Biochemist: What surface does the binder cover on our target, the bacterial flagellar secretion chaperone FliS? Here are the sequences.

Target: MNAYTKNARAAYVKKDLENLSREEIVVKLYEALRIRLQAAIEEINDGNIARKAEHLSRGLAIVLELQASLDMEQGGEIAVNLNSLYNYLVSDLVTANLKNDTQKIVEALKVVEPLLEAWTEIARGKKSEARPEGENVEYVASSSQPDLTAINY

Starting minibinder, 70 residues: QMSLSDMLSKFRRQVAEDGIEALAAAISFFSPPRREARRRRDDDDDDDDARRARRRARERWLDRVAELEE

In silico complex, binder last:
Amino acid sequence: MNAYTKNARAAYVKKDLENLSREEIVVKLYEALRIRLQAAIEEINDGNIARKAEHLSRGLAIVLELQASLDMEQGGEIAVNLNSLYNYLVSDLVTANLKNDTQKIVEALKVVEPLLEAWTEIARGKKSEARPEGENVEYVASSSQPDLTAINY
Amino acid sequence: QMSLSDMLSKFRRQVAEDGIEALAAAISFFSPPRREARRRRDDDDDDDDARRARRRARERWLDRVAELEE
Repeated sequence: MNAYTKNARAAYVKKDLENLSREEIVVKLYEALRIRLQAAIEEINDGNIARKAEHLSRGLAIVLELQASLDMEQGGEIAVNLNSLYNYLVSDLVTANLKNDTQKIVEALKVVEPLLEAWTEIARGKKSEARPEGENVEYVASSSQPDLTAINY
Repeated sequence: QMSLSDMLSKFRRQVAEDGIEALAAAISFFSPPRREARRRRDDDDDDDDARRARRRARERWLDRVAELEE
């Protein structure tokens, strides 16, 4: 893939992003991050260290972009807490990349999932803030398989 | 020093209590400096400058995000 083809692809992706709200773009970043972390686990397990390094480097770049996007003036305490979580993710992923440590990547996914869940709720314009997670209890959703199983890989 | 579990619990509580507005406010694309917007002569000129600055900041942000999605 030459530089000409890469520039054309980047322009195409940017056009799709232009139609999204700010919150939807943040969700896209978290989804891309999750995919990169899951892929890195698989590449370590398969012995593909160069491909793992590519996935973790891209994942790290996504975390840094999210951190740079924080508004510490308007975001108050939640922005401070998010910044601390992003610092954790950066340290964790750097260590995972250095040591090929899938447990560090699993720990990172445990942070990414609730963040992605919260941003997804906002992007959908939902009413979940009035209902704690426990109140959203249906009967056991035994036949439903949410994306929670993706961590197992 | 807060543990990872404490940080996540605090995050979930913050979202549950006032989180929609606070979480949305925590993410921002570039905003123009307020000092440039405080000219006293004509508010229409200040609004146009701020609008152009936000468009440029959004464009730069979209460029970065598009590269990360690659």

Structural biologist: It is a broad, mostly helical surface with short loops, mixing nonpolar and charged side chains. Every structure and binding effect here comes from a prediction model's assessment of the interface, not from measurement.

Biochemist: What do the binder mutations A66Y, in helix 4, and E70W, at the C-terminus, do?

Structural biologist: Computed binding stays level, so the starting sequence remains the parent. Y66 lies against target A10 and W70 against target V13, but the parent has no reliable placement on FliS to compare with.

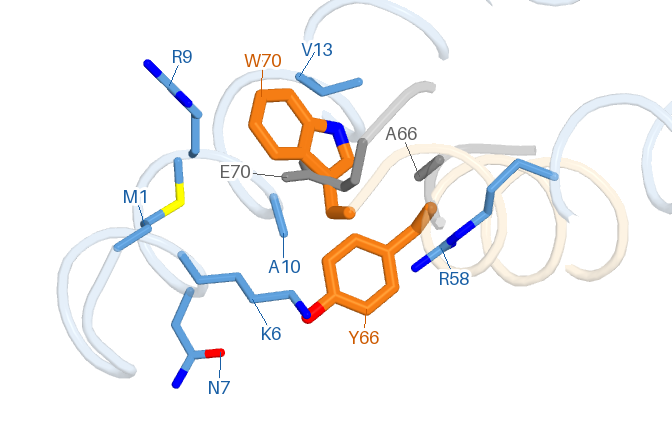
A66Y and E70W near target K6, A10 and V13, with old side chains gray, new ones orange and target residues blue. Here and below, any dashes link polar atoms that lie close in one sampled model; the text follows the consensus of the predictions, so the two can differ.

Biochemist: And F29D, in the loop after helix 2?

Structural biologist: This design comes out far ahead in the prediction and becomes the parent sequence. D29 only grazes target R22, which hardly explains so large a gain. Replacing an oily ring with a carboxylate may favor a loop arrangement that lets the rest of the binder dock.

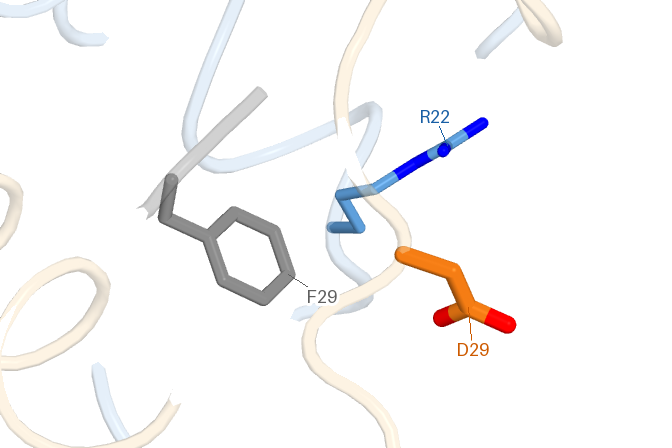
F29D beside target R22, with the old binder laid onto the new pose.

Biochemist: What about trimming the terminal residue with E70A?

Structural biologist: That is predicted to be damaging, so E70 stays. The glutamate brushes target K6, while alanine makes no lasting contact. Some charge attraction may be lost, though such a faint contact is thin evidence.

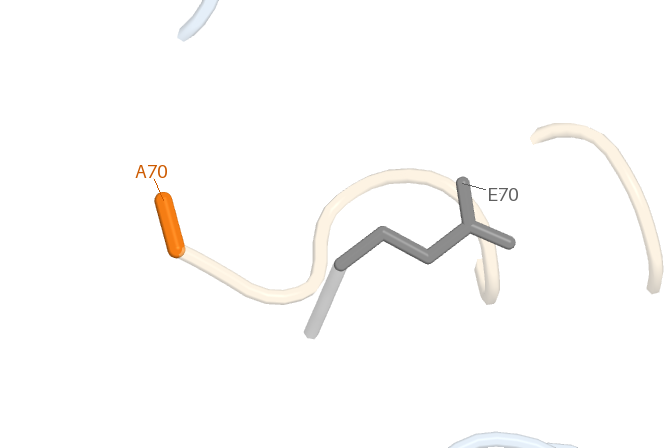
E70A, with the old binder laid onto the new pose and no target residue close enough to draw.

Biochemist: How does A24Y in helix 2 fare with L68I in helix 4?

Structural biologist: Computed binding goes down, and both are dropped. Y24 keeps alanine's contact with target I122 and reaches K126, but loses the backbone hydrogen bond to target R22. I68 meets target A32, I35 and R36, just as leucine does. The bulky ring may displace the backbone, although neither mutation is isolated.

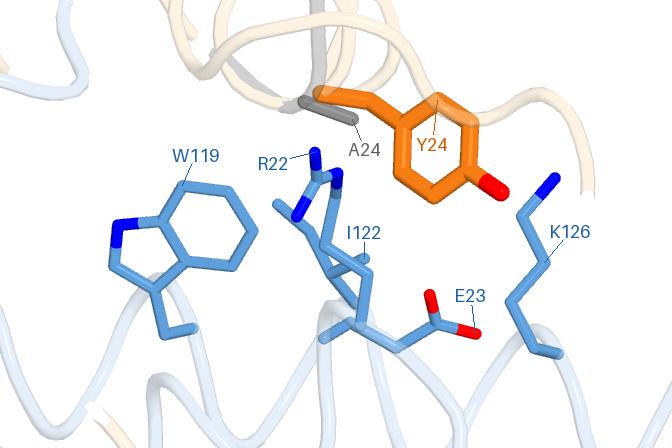
A24Y among target R22, I122 and K126.

Biochemist: Suppose helix 4 takes L62I and E69L.

Structural biologist: The pair comes out ahead in the prediction, giving a new parent sequence. I62 keeps target L17 and I25 and trades K14 for E18. Where E69 meets only target V13, leucine also reaches L17, K28 and L29, which plausibly suits that largely nonpolar patch better than a charge does. Binder I27 also settles against target R22, E23 and V26, while contacts elsewhere go, including binder E59's salt bridge to target K14. The mutations share the credit.

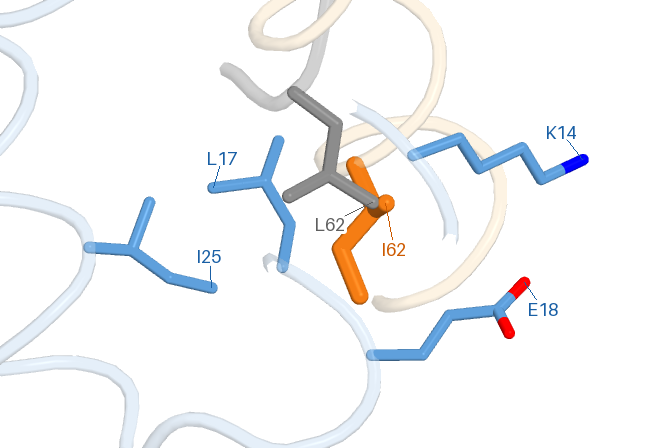
L62I among target K14, L17, E18 and I25.

Biochemist: What happens with A22I and L23M in helix 2?

Structural biologist: They are predicted to be tolerated, with no gain, so the parent stands. I22 rests on target I78, which alanine only skims. M23 adds I78 to leucine's partners, target A118, W119 and I122. Extra nonpolar contact here apparently brings little.

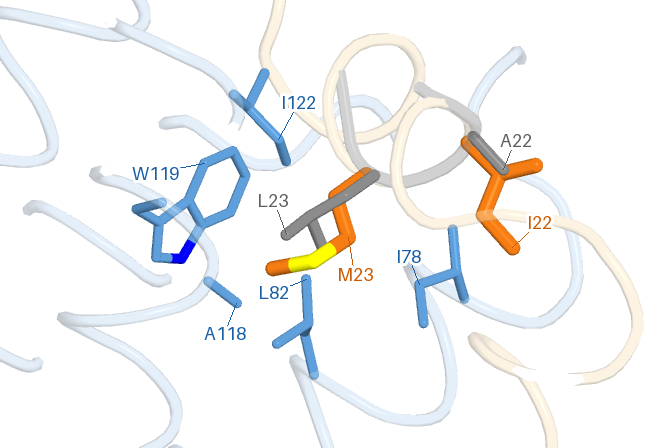
L23M and A22I near target I78, A118, W119 and I122.

Biochemist: And I20L in helix 2, with D43E in a loop?

Structural biologist: Computed binding is about unchanged, and neither is kept. L20 holds on to target E121 and I122 but leaves A118. Residue 43 has no lasting target contact with either acid.

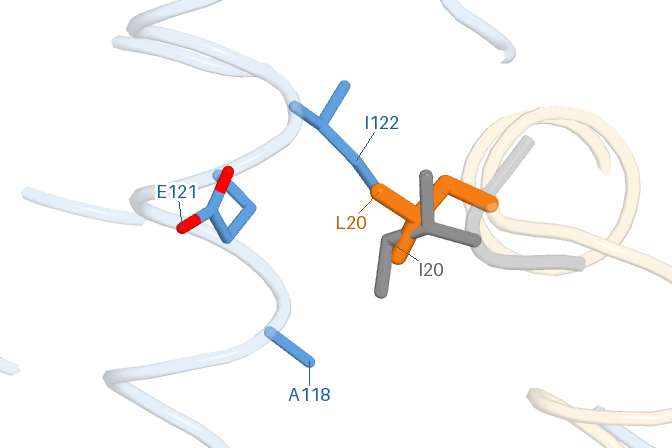
I20L near target A118, E121 and I122.

Biochemist: What does I20L do alone?

Structural biologist: It draws level with the parent in the prediction and is not adopted. Again only the contact with target A118 goes, so that contact seems dispensable.

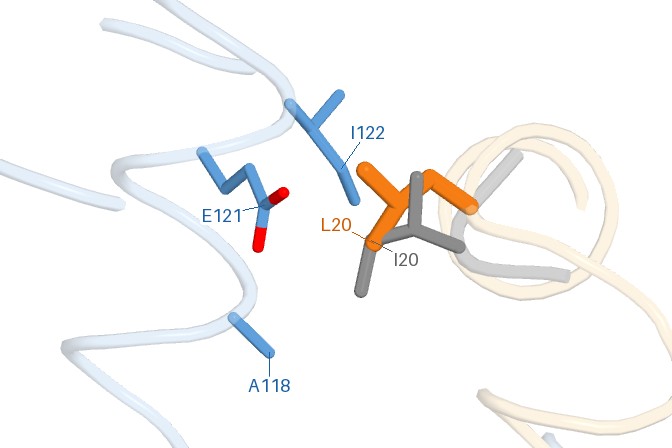
I20L on its own, beside target A118, E121 and I122.

Biochemist: How about S31G in the loop and D63E in helix 4?

Structural biologist: Both together are predicted to be tolerated, leaving the parent in place. Residue 31 stays clear of the target. E63 still touches target K14 but lacks aspartate's salt bridge, and binder L8 picks up target V111. That salt bridge does not look essential.

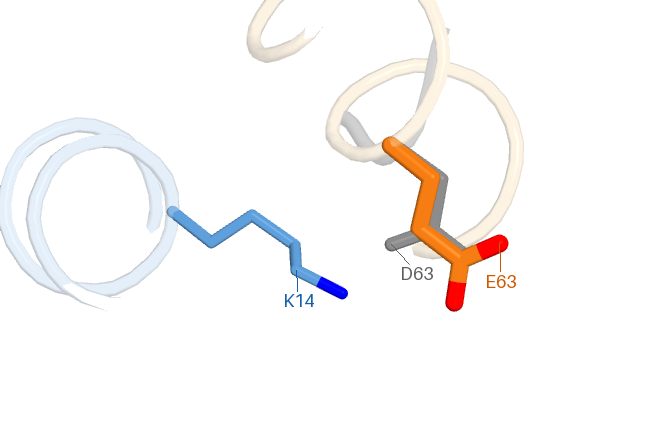
D63E beside target K14.

Biochemist: What if I20L comes with R34A in helix 3?

Structural biologist: Computed binding holds steady, and the parent is retained. L20 again sits on target E121 and I122. Neither arginine nor alanine at 34 engages FliS consistently, so there is little interface to lose.

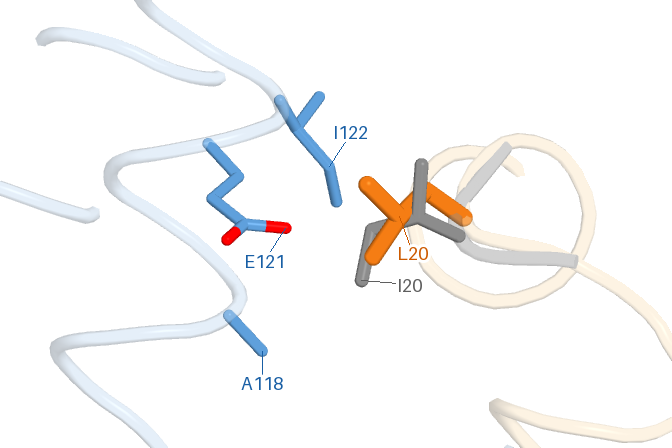
I20L with target A118, E121 and I122 around it.

Biochemist: And A25V in helix 2 with W61F in helix 4?

Structural biologist: The design is neither ahead nor behind in the prediction, so it is set aside. Either residue at 25 just skirts target D71, Q74 and G75. W61 covers target R22, I25 and V26 and hydrogen bonds to E65 and S69. Phenylalanine has no ring NH to donate and touches only target I25 and E65. The contacts don't explain why that loss goes unpunished.

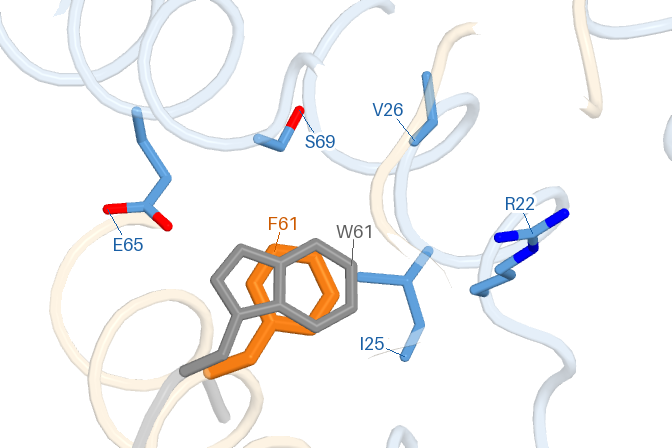
W61F among target R22, I25, V26, E65 and S69.

Biochemist: What follows from I62M and D63P, neighbors in helix 4?

Structural biologist: Computed binding goes down, and the parent keeps I62 and D63. Methionine meets the same target residues as isoleucine, L17, E18 and I25. Proline loses the salt bridge to target K14, and binder W61 loses its hydrogen bond to target S69. Earlier designs shed those bonds without a net cost, so I suspect proline distorts the helix, though methionine may contribute.

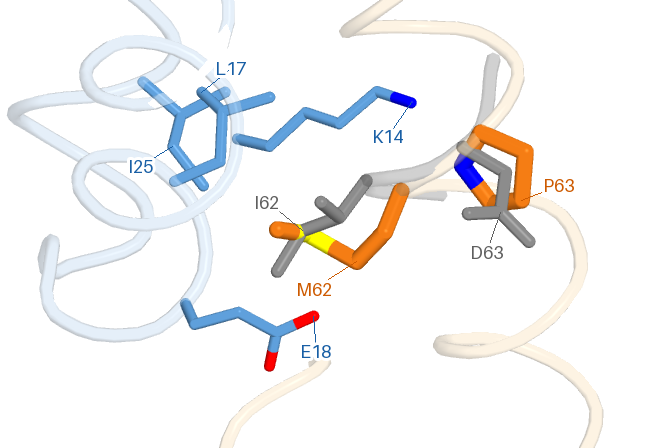
I62M and D63P near target K14, L17, E18 and I25.

Biochemist: How does M7L in helix 1 do alongside I20L?

Structural biologist: This combination is predicted to be advantageous and becomes the parent sequence. L7 keeps methionine's contacts with target S84, L85 and Y88 and adds a backbone hydrogen bond to N81. Binder L8 gains target L85 and binder F11 gains I78, while binder Q14 stops packing against target E77. L20 behaves as before. Since I20L alone is neutral, M7L probably drives the gain, perhaps because the less flexible leucine seats helix 1 better.

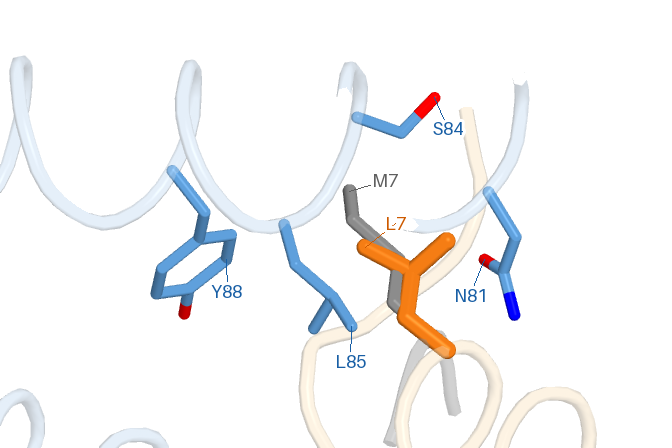
M7L among target N81, S84, L85 and Y88.

Biochemist: What about A26M at the end of helix 2, with E70V?

Structural biologist: They come out behind in the prediction and are discarded. M26 keeps the main-chain hydrogen bond with target D71 and reaches beyond A79 to L70, I78, L82 and W119. However, binder F11 loses target L82 and binder L23 loses I78, suggesting that methionine crowds its neighbors. V70 touches target K6, R9 and A10 but gives up glutamate's charge and its backbone hydrogen bond to target R58. Either mutation could be responsible.

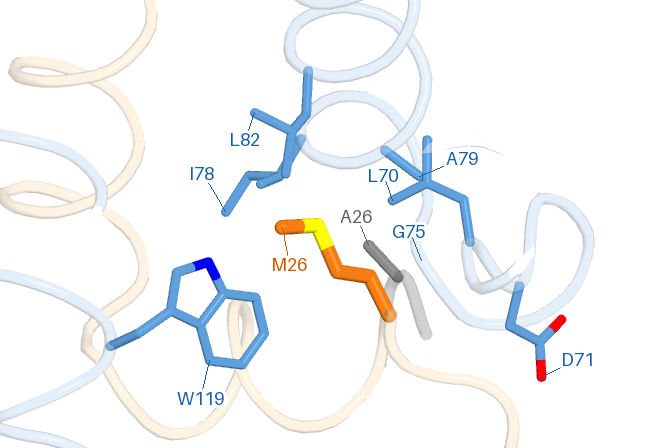
A26M among target L70, D71, I78, A79, L82 and W119.

Biochemist: And L4P in helix 1 with L68A in helix 4?

Structural biologist: Computed binding barely moves, so the parent stays. P4 retains target Y88 but not V111. In this parent, L68 lies on target A61, I62 and E65, with a backbone hydrogen bond to target R58; alanine keeps only I62. New contacts, such as binder L8 with target P114, may compensate. Proline also tends to disturb a helix less near its start.

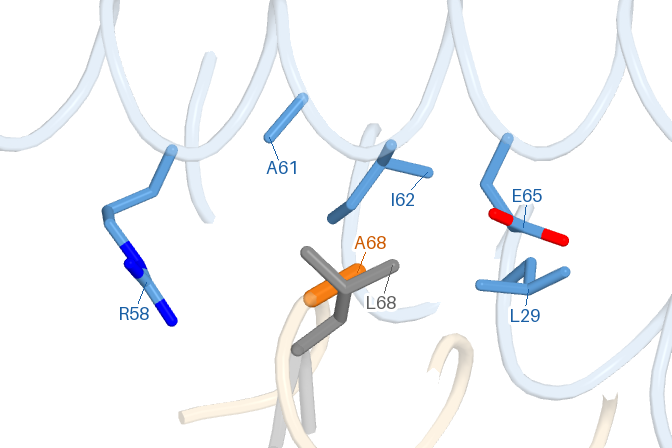
L68A near target R58, A61, I62 and E65.

Biochemist: What do the loop mutations I27T and S31G give?

Structural biologist: They are predicted to be tolerated but are not carried forward. The smaller, more polar T27 keeps the backbone hydrogen bond to target R22 and the contact with W119, while losing the packing against R22, E23 and V26. Residue 31 again stays off the target. The backbone at 27 may matter more than side-chain bulk.

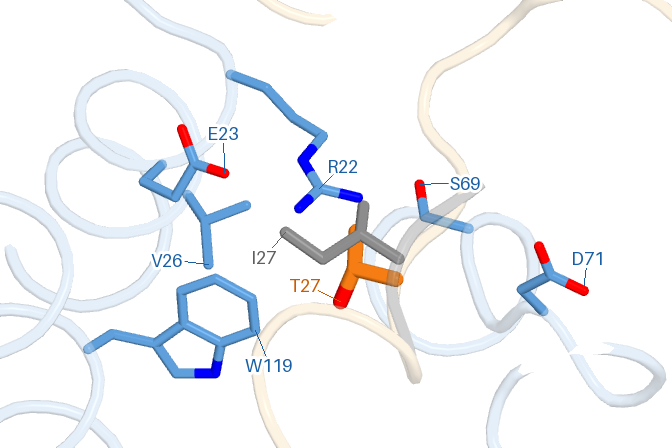
I27T near target R22, E23, V26 and W119.

Biochemist: And I27V with D29E, in the same loop?

Structural biologist: The prediction puts this design level with the parent, which is kept. V27 preserves isoleucine's contacts except target E23. D29 sits near the like-charged target D71, whereas the longer E29 forms a salt bridge with target R22. That sounds favorable, but binder F11 and L23 both lose target I78, possibly offsetting it.

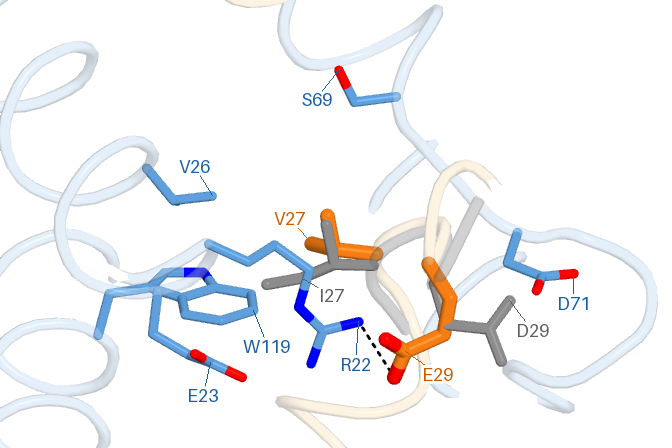
I27V and D29E near target R22, V26, D71 and W119.

Biochemist: Which design is best overall?

Structural biologist: The one carrying F29D, L62I, E69L, M7L and I20L. It comes out far ahead of the start in the prediction, with a confidently modelled interface.

Final binder: QMSLSDLLSKFRRQVAEDGLEALAAAISDFSPPRREARRRRDDDDDDDDARRARRRARERWIDRVAELLE

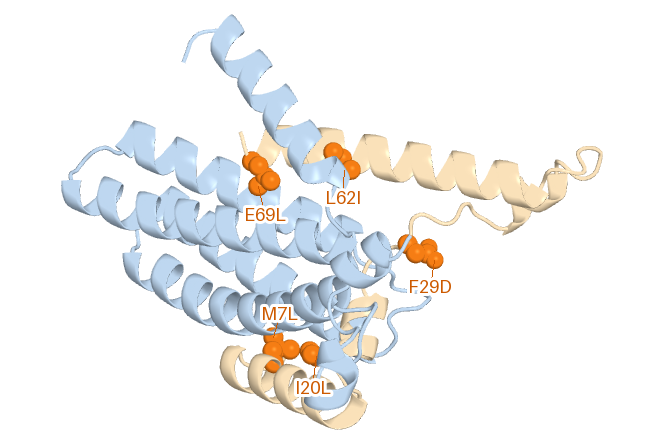
The whole final complex, with the target pale blue, the binder pale orange and side chains that differ from the start as orange spheres.

Biochemist: So what does FliS want from a binder?

Structural biologist: The predictions favor nonpolar side chains on two patches. On one, binder L7, L8, F11 and L23 cover target I78, L85, Y88, V111 and W119, with leucine preferred to methionine at 7. On the other, binder W61, I62, V65 and L69 cover target L17, I25, V26 and L29. Position 61 accepts either aromatic tried, and the I62 and L69 pairing is favored.

Between the patches, binder A24, A26, I27 and S28 make backbone hydrogen bonds to target R22, S69 and D71. The predictions favor an acid over phenylalanine at binder position 29, the largest gain seen, and glutamate over alanine at 70. They argue for caution with bulky residues at 24 and 26 and proline at 63, though each appears only with another mutation. Added contacts or salt bridges do not by themselves ensure better computed binding.